# Substitutions in an antibody against a Helicobacter arsenate reductase family protein

The target is an arsenate reductase family protein from an unclassified Helicobacter. The site is a group of helices and adjoining loops that mixes acidic, basic and hydrophobic side chains.

Target sequence: MLLFGIKNCGSVQKARKFMDQRGIVYDFIDLKMNAPAKIDIQKWVELKGIEIVLNSKGATYKNLGLKNMDLDLSDKIDLCHKNPLLLKRPIIDNLKNNQILIGFNEEEYKTYFVRSEN

Starting antibody Fv: VH: EVQLVESGGGLVQPGGSLRLSCAASGFTLSLFDMNWVRQAPGKGLEWVGQIQSYMGQTTTHYAESVKGRFTISRDDSKNSLYLQMNSLKTEDTAVYYCARTTSALGITPQYWGQGTTVTVSS VL: DIVMTQTPLSLSVTPGQPASISCKSSQSLVYYRGYNLLNWVLQKPGQSPQRLIYEASNRFSGVPDRFSGSGSGTDFTLKISRVEAEDVGVYYCMQSLGLLTFGQGTKLEIK

The predicted pose of the binder on its target:
């Protein structure tokens, strides 16, 4: 499974700490160095909605002047691909199923990563 | 509202040069992939080239038929795209369109300009 | 280069009747997670091209529901369930897996 984020982001650090303490195996994808494929962002938007995927309240959104543009859904997805710092962080993508986690919520993580007895 | 307006077309002799402009409004041009597409008289659409931004890097790509002769550039202060055409040939005669696209893996044209006509004739 | 082949190259349709346009690619247009990177555009007489369909089957906003795209891999189809006078023009398929490539176009006329 993949964890997308920024190393010095508080929510990303909390997510990595949660997973590392429980021995959960993941590959970290640094959004400062790597953009998610446009097709993956489209999947995330289909599953969670653009309002959850795109950080419209963040500094990057403001600095690019996006509030003053007439942007449709395909524009927003493309911009997230070209400017990955527009994405809310962290993003967990389990490539084996349609399970996506966006942002850090400890109860959501416990539910998703709960192990069966045994 | 998104608008694209091409200009700079005209009559030019083979071997000559011409510079086309595409003025963009309603969006910041440098945040999107921009393309030149042409249409020879009575023919279909032919992709000419693109300029794209990806993680702060700007790259250009060209069709083989124009590589080395045509150069795509932009001026962010004027929100404008340019096509510099050198060593023009009669087969470069066409209506030239600029188009904004949304795909990093390919081109999905969203918005097109009205076109500007280039005629290369002796 | 990916070669795009359209059939027919010309189509004359009575108003209210269906139309169907085939597009074949020289290689599979299937991308990661099964997406088909095939698009359709329309160029009406005297106008610049306009968007219709992306990813084989998705209509752009404002495109009437009488237009539908289908297909996968190398074989794709655009259908118009009931042709109207405003639908006349040249229809192009185009691939976006690699550098952009257009089909030859299909001219739709009203009979």
């Amino acid at each position: 499974m993949l964890l997308f984020g920024i190393k010095n982001c508080g929510s990303v650090q909390k997510a990595r700490k949660f997973m590392d303490q429980r021995g959960i195996v993941y590959d970290f994808i640094d959004l400062k160095m790597n953009a998610p494929a446009k097709i993956d962002i489209q999947k995330w938007v289909e599953l969670k909605g653009i309002e959850i995927v795109l950080n419209s309240k963040g500094a990057t959104y403001k600095n690019l002047g996006l509030k003053n543009m007439d942007l449709d859904l395909s524009d927003k997805i493309d911009l997230c691909h070209k400017n990955p710092l527009l994405l809310k962080r962290p993003i967990i993508d389990n490539l084996k199923n349609n399970q996506i986690l966006i942002g850090f919520n400890e109860e959501e993580y416990k539910t998703y990563f709960v192990r069966s007895e045994n | 509202e998104v608008q694209l307006v091409e200009s700079g077309g005209g009559l030019v002799q083979p071997g000559g040069s011409l510079r086309l402009s595409c003025a963009a409004s309603g969006f910041t041009l440098s945040l999107f992939d921009m393309n030149w597409v042409r249409q020879a008289p009575g023919k279909g659409l032919e992709w000419v080239g693109q300029i794209q931004s990806y993680m702060g890097q700007t790259t250009t790509h060209y069709a083989e038929s124009v590589k080395g002769r045509f150069t795509i550039s932009r001026d962010d202060s004027k929100n404008s795209l340019y096509l510099q055409m050198n060593s023009l040939k009669t087969e470069d005669t066409a209506v030239y369109y600029c188009a904004r696209t949304t795909s990093a893996l390919g081109i999905t044209p969203q918005y097109w300009g009205q076109g500007t006509t280039v005629t290369v004739s002796s | 280069d990916i070669v795009m082949t359209q059939t027919p190259l010309s189509l004359s349709v009575t108003p209210g009747q269906p139309a169907s346009i085939s597009c074949k690619s020289s290689q599979s247009l299937v991308y990661y997670r099964g997406y088909n990177l095939l698009n359709w555009v329309l160029q009406k007489p005297g106008q610049s091209p306009q968007r219709l369909i992306y990813e084989a089957s998705n209509r752009f906003s404002g495109v009437p529901d009488r237009f539908s795209g289908s297909g996968s891999g190398t074989d794709f189809t655009l259908k118009i369930s009931r042709v109207e006078a405003e639908d006349v023009g040249v229809y192009y398929c185009m691939q976006s897996l690699g550098l952009l490539t257009f089909g030859q176009g299909t001219k739709l006329e009203i009979k």

HC and LC mark the antibody's heavy and light chains, each numbered sequentially. All structures and binding effects here are computed, so they are presumably sensible estimates rather than measurements.

## 1. HC R100→N

HC R100, in CDR-H3, forms a salt bridge with target D75. There is reason to expect that HC R100→N makes binding weaker. The mutant cannot be placed reliably on the target. A short, neutral asparagine probably cannot replace arginine's reach and charge.

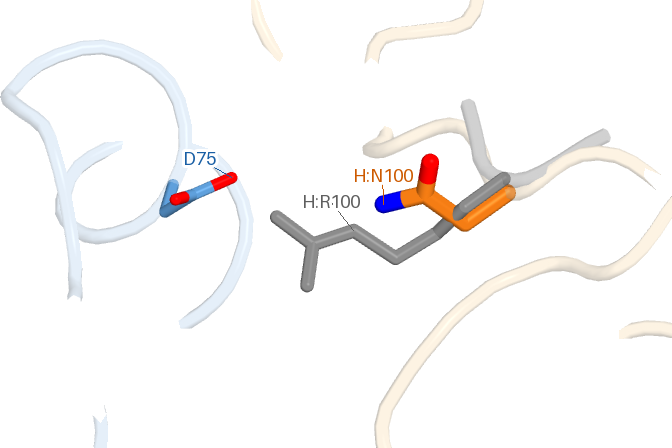
HC R100→N overlaid on the earlier pose near target D75, with the old side chain gray, the new one orange and the target blue. Throughout, dashed lines are the polar contacts of just the one model drawn; the description keeps to bonds found in a majority of the models.

## 2. HC T102→I and HC Y111→W

In CDR-H3, HC T102 hydrogen-bonds to target K38 and rests against D78, while HC Y111 grazes target D72. With isoleucine and tryptophan in their places, predicted binding is looser than for the running best. No dependable pose emerges. Losing the threonine hydroxyl may matter, but either substitution could be responsible.

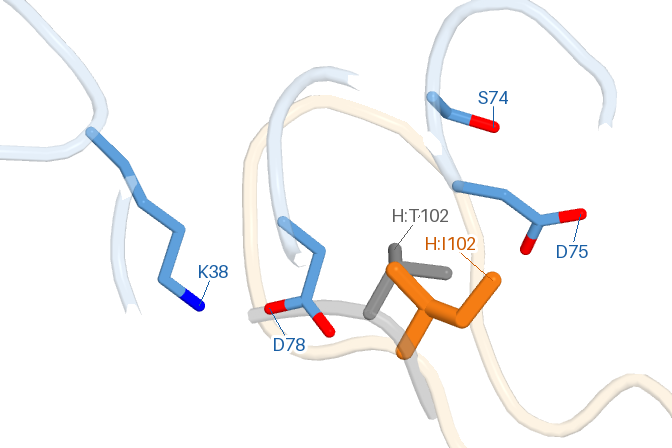
HC T102→I with target K38, S74, D75 and D78.

## 3. HC D33→E and LC Y35→H

HC D33, in CDR-H1, forms a salt bridge with target K82, and LC Y35, in CDR-L1, lies against target I39. The double mutant is predicted to perform worse than the running best. Its contacts are uncertain. The longer glutamate may misalign the charge pair, or histidine may cover I39 less well.

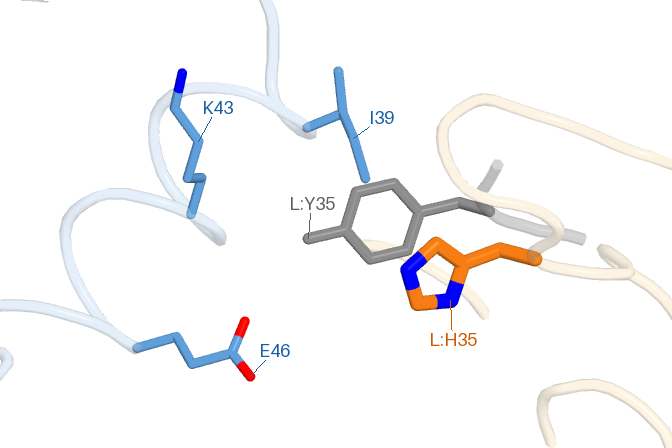
LC Y35→H with target I39, K43 and E46.

## 4. HC S103→R

HC S103, in CDR-H3, only brushes target K38 and D78. Computed binding with HC S103→R worsens. The pose is unresolved, though this version of the interface may have trouble accommodating a long, positive side chain.

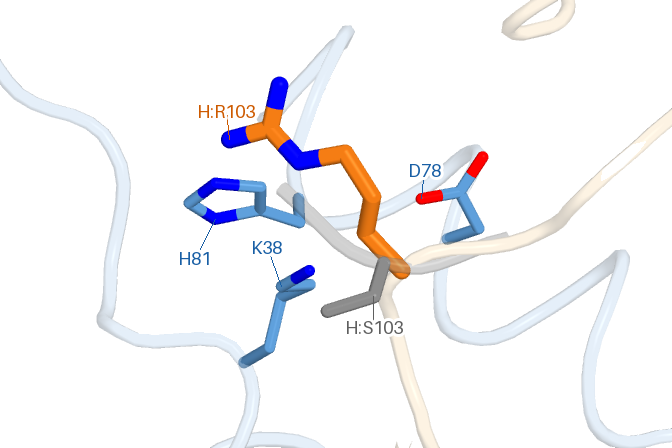
HC S103→R with target K38, D78 and H81.

## 5. HC Y54→F

HC Y54, in CDR-H2, sits against target A35 and H81. HC Y54→F, which removes only the hydroxyl, is expected to make binding stronger, and this mutant becomes the running best.

Phenylalanine keeps those contacts and also meets target K82, although elsewhere HC Q110 loses its hydrogen bond to target S74. The ring seems to be the useful part, and it may settle more easily without a hydroxyl that needs water or a bonding partner.

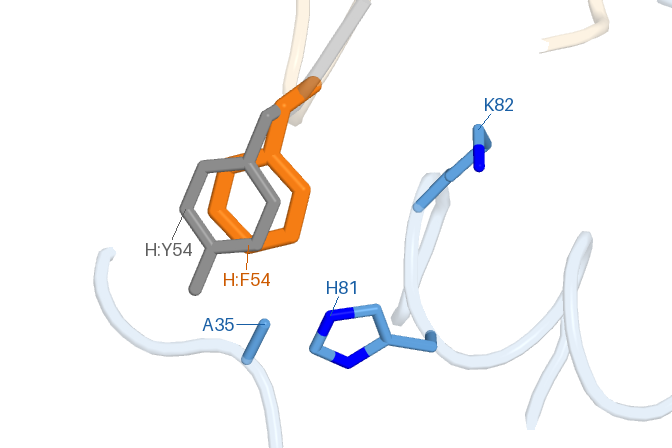
HC Y54→F with target A35, H81 and K82.

## 6. HC F54→W and HC M55→F

HC F54 touches target A35, H81 and K82. Its neighbor HC M55 nestles among target M33, N34, A35 and P84, with a backbone-to-backbone hydrogen bond to K82. The prediction flags this pair of substitutions as probably far looser than the running best. No reliable pose is found. Either bulkier side chain might crowd CDR-H2 away from the surface.

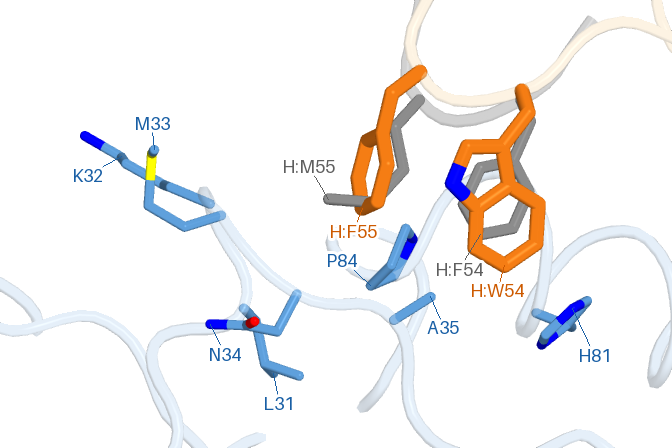
HC F54→W and HC M55→F with target M33, N34, A35, H81 and P84.

## 7. HC L31→E

HC L31, in CDR-H1, leans on target L64 and M69. In the model, the glutamate mutant performs far worse than the running best. Its placement is unclear, but burying a charge against this hydrophobic patch is likely to be costly.

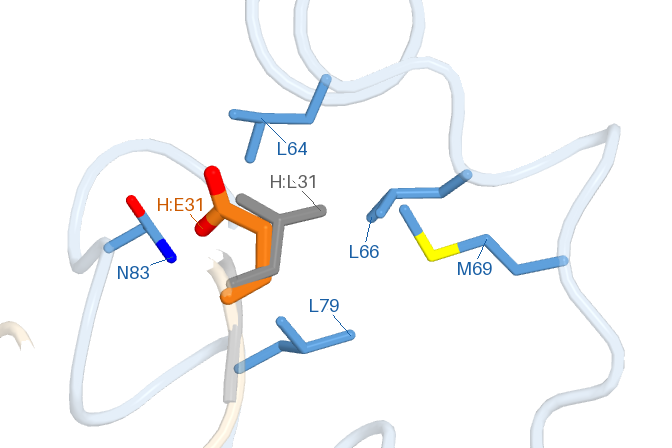
HC L31→E with target L64, L66, M69 and L79.

## 8. HC D33→M

HC D33 pairs with the positive charge of target K82. Predicted binding with HC D33→M worsens sharply. There is no trustworthy pose, but methionine cannot form a salt bridge, which suggests that this charge pair is an important anchor.

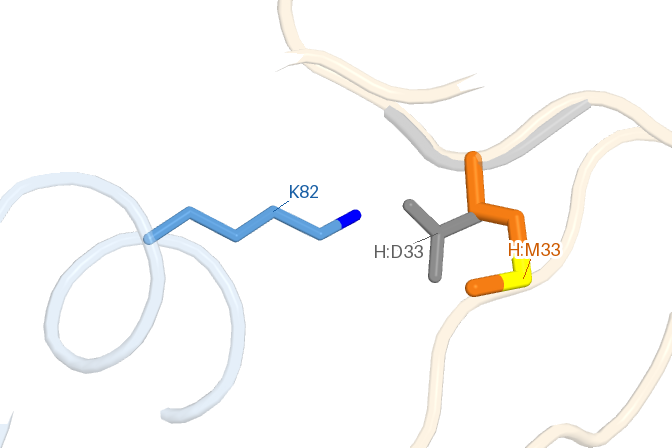
HC D33→M with target K82.

## 9. HC S53→N and HC M55→V

In CDR-H2, HC S53 lightly touches target K82, while HC M55 covers target M33 to A35 and P84. There is reason to expect that these substitutions make binding much weaker. The new contacts cannot be assigned. Short, branched valine may fail to fill methionine's space, though the asparagine could also contribute.

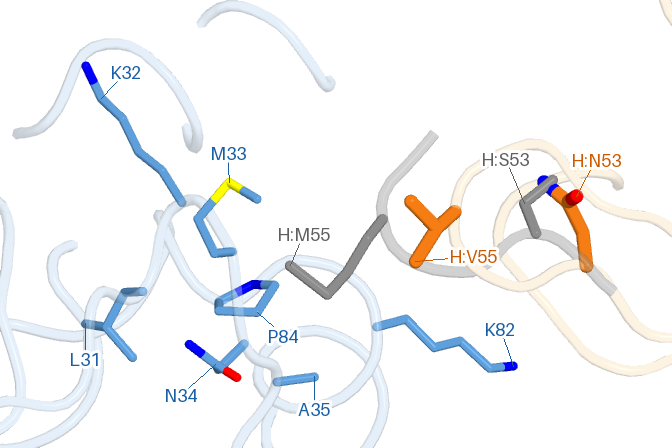
HC S53→N and HC M55→V with target M33, N34, A35, K82 and P84.

## 10. HC M55→D

Here HC M55, which lies along the target loop around M33, changes alone. HC M55→D is flagged in the prediction as probably much looser than the running best. No convincing pose results. Aspartate is short and charged, so it likely suits this spot poorly compared with a flexible, nonpolar chain.

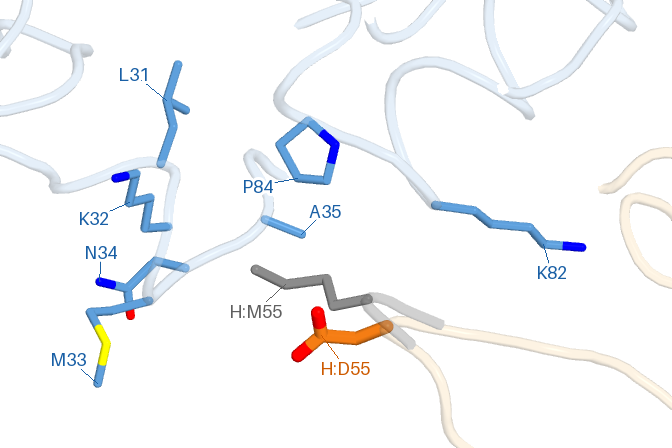
HC M55→D with target M33, N34, A35, K82 and P84.

## 11. HC L31→D

HC L31 makes hydrophobic contact with target L64 and M69. The aspartate mutant is computed to perform far worse than the running best. Its pose is uncertain. Acids of both lengths fare badly here, which points to charge and lost nonpolar contact as likely causes.

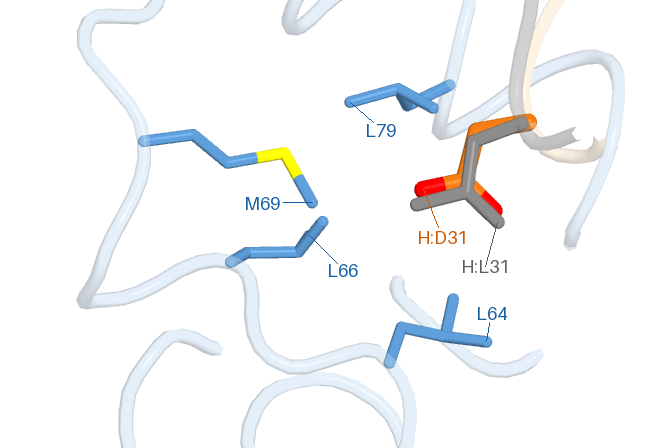
HC L31→D overlaid on the earlier pose, with target L64, L66, M69 and L79.

## 12. HC T102→N

In the running best, HC T102 only skims target K38, S74, D75 and D78. Modelled binding with HC T102→N improves, and the substitution is carried forward alongside HC F54.

Asparagine hydrogen-bonds to target D75. Its amide extends farther than threonine's hydroxyl, which may turn a glancing contact into a useful one. The isoleucine in mutant 2 offers no such polar group.

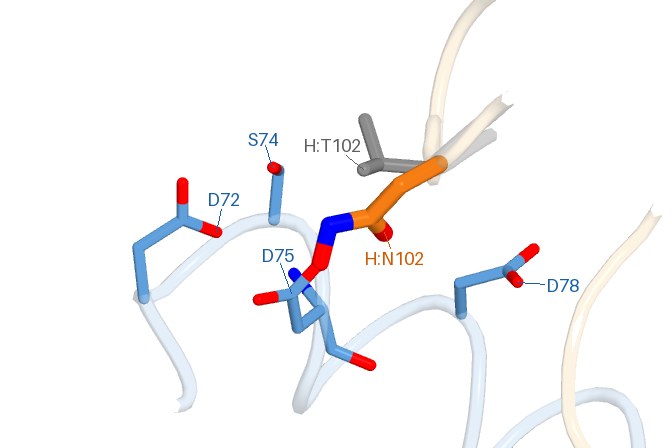
HC T102→N with target D72, S74, D75 and D78.

## 13. HC M55→V and HC A104→M

HC M55 still lies against target M33 to A35 and P84, and HC A104, in CDR-H3, touches target I77. Together, these substitutions are expected to make binding far weaker. The mutant has no well-defined pose. Valine is a suspect because mutant 9 shares it, but it is never tried alone, and the new methionine could crowd target I77.

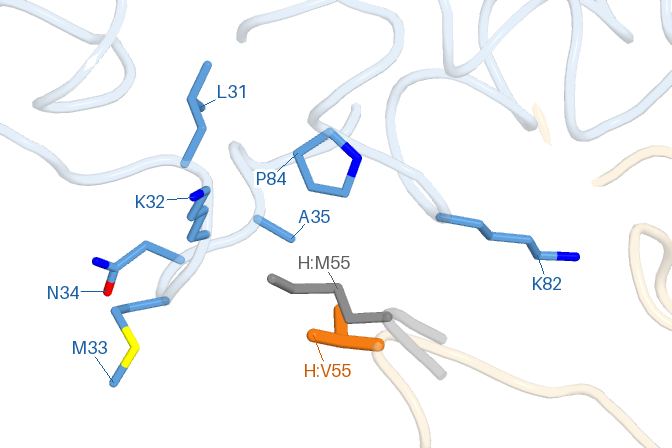
HC M55→V with target M33, N34, A35, K82 and P84.

## 14. HC F32→Y

HC F32, in CDR-H1, rests on target D75. For HC F32→Y, the prediction is far looser binding than the running best. With no reliable pose, the cause is open. The added hydroxyl may lack room, or may be buried without a partner.

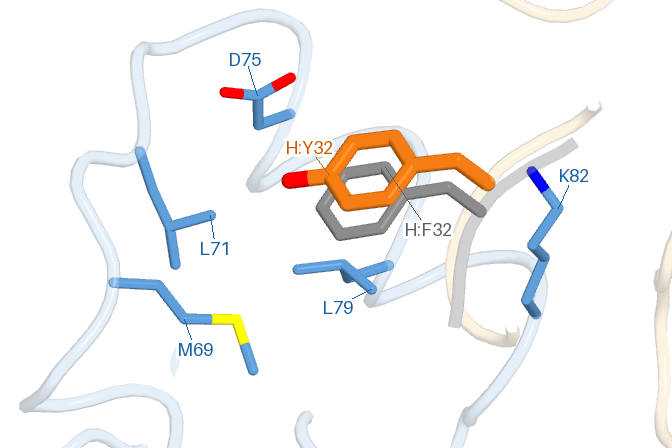
HC F32→Y overlaid on the earlier pose, with target M69, L71, D75, L79 and K82.

## 15. HC S103→R

This substitution returns in a design now carrying HC F54 and N102, where HC S103 still grazes target K38 and D78. The mutant is predicted to perform on par with the running best, so serine stays.

HC R103 makes backbone hydrogen bonds with target K38 and D78, but lies near the positive K82, which may cancel any gain. The contrast with mutant 4 suggests that a substitution's effect depends on the surrounding design.

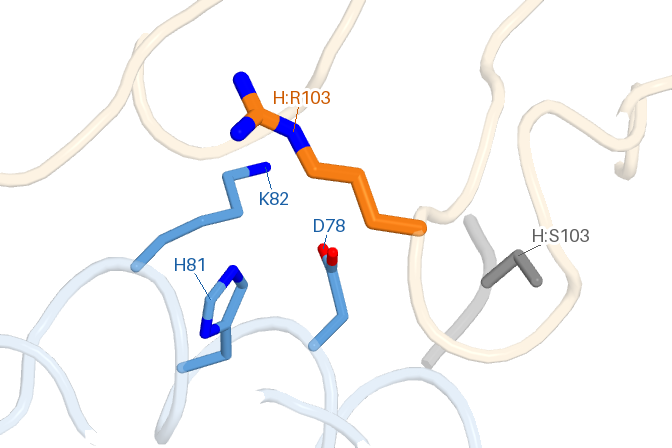
HC S103→R with target D78, H81 and K82.

## 16. HC S53→V and HC Q110→K

HC S53 has only marginal contact with target K82, and HC Q110, in CDR-H3, now hydrogen-bonds to target D72. There is reason to expect that this pair of substitutions makes binding stronger, and both are kept.

HC V53 makes a backbone hydrogen bond with target K82. HC K110 forms salt bridges with target D72 and D75 and hydrogen-bonds to S74. Lysine plausibly complements this acidic patch, while valine may steady CDR-H2, but their contributions cannot be separated.

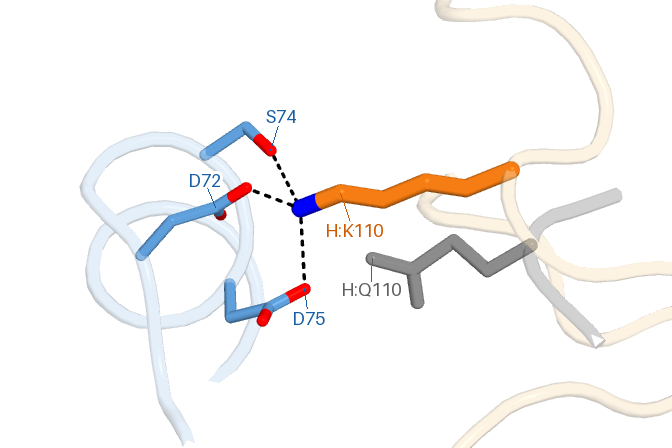
HC Q110→K with target D72, S74 and D75.

## The final design

Mutant 16 is the overall best, carrying HC S53→V, Y54→F, T102→N and Q110→K. Its predicted binding is far better than that of the starting design, and its interface is modelled with moderate confidence.

Final sequence: VH: EVQLVESGGGLVQPGGSLRLSCAASGFTLSLFDMNWVRQAPGKGLEWVGQIQVFMGQTTTHYAESVKGRFTISRDDSKNSLYLQMNSLKTEDTAVYYCARTNSALGITPKYWGQGTTVTVSS VL: DIVMTQTPLSLSVTPGQPASISCKSSQSLVYYRGYNLLNWVLQKPGQSPQRLIYEASNRFSGVPDRFSGSGSGTDFTLKISRVEAEDVGVYYCMQSLGLLTFGQGTKLEIK

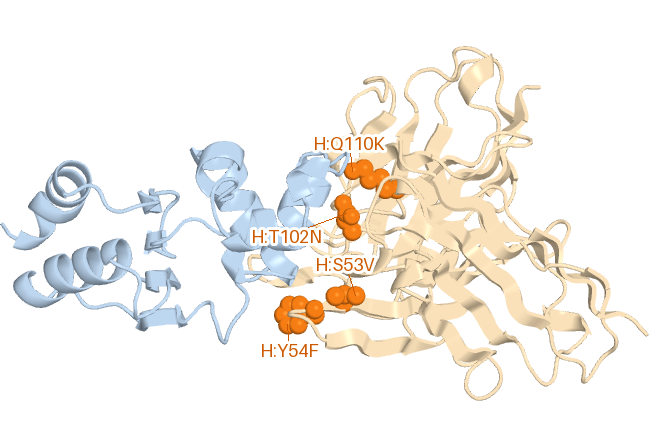
The final complex, with the target pale blue, the antibody pale orange and the substituted side chains as orange spheres.

## What this target wants from a binder

The predictions favor positive and polar side chains facing target D72, S74 and D75, supplied by HC R100, K110 and N102. Opposite target K82, they favor aspartate at HC 33, supported by backbone hydrogen bonds involving HC V53 and M55.

Nonpolar contacts flank these polar ones. The favored residues are leucine at HC 31 against target L64 and M69, phenylalanine at HC 32 and 54, and methionine at HC 55 against target M33 to A35 and P84. In the little-explored light chain, LC Y31, R33 and Y35 cover target I39, and LC R33 pairs with target D40.

The predictions argue against acids at HC 31 or 55, tyrosine at HC 32, and removing the charge at HC 33 or 100. Arginine at HC 103 brings no gain. Valine and phenylalanine at HC 55 also look risky, although that evidence comes only from double mutants.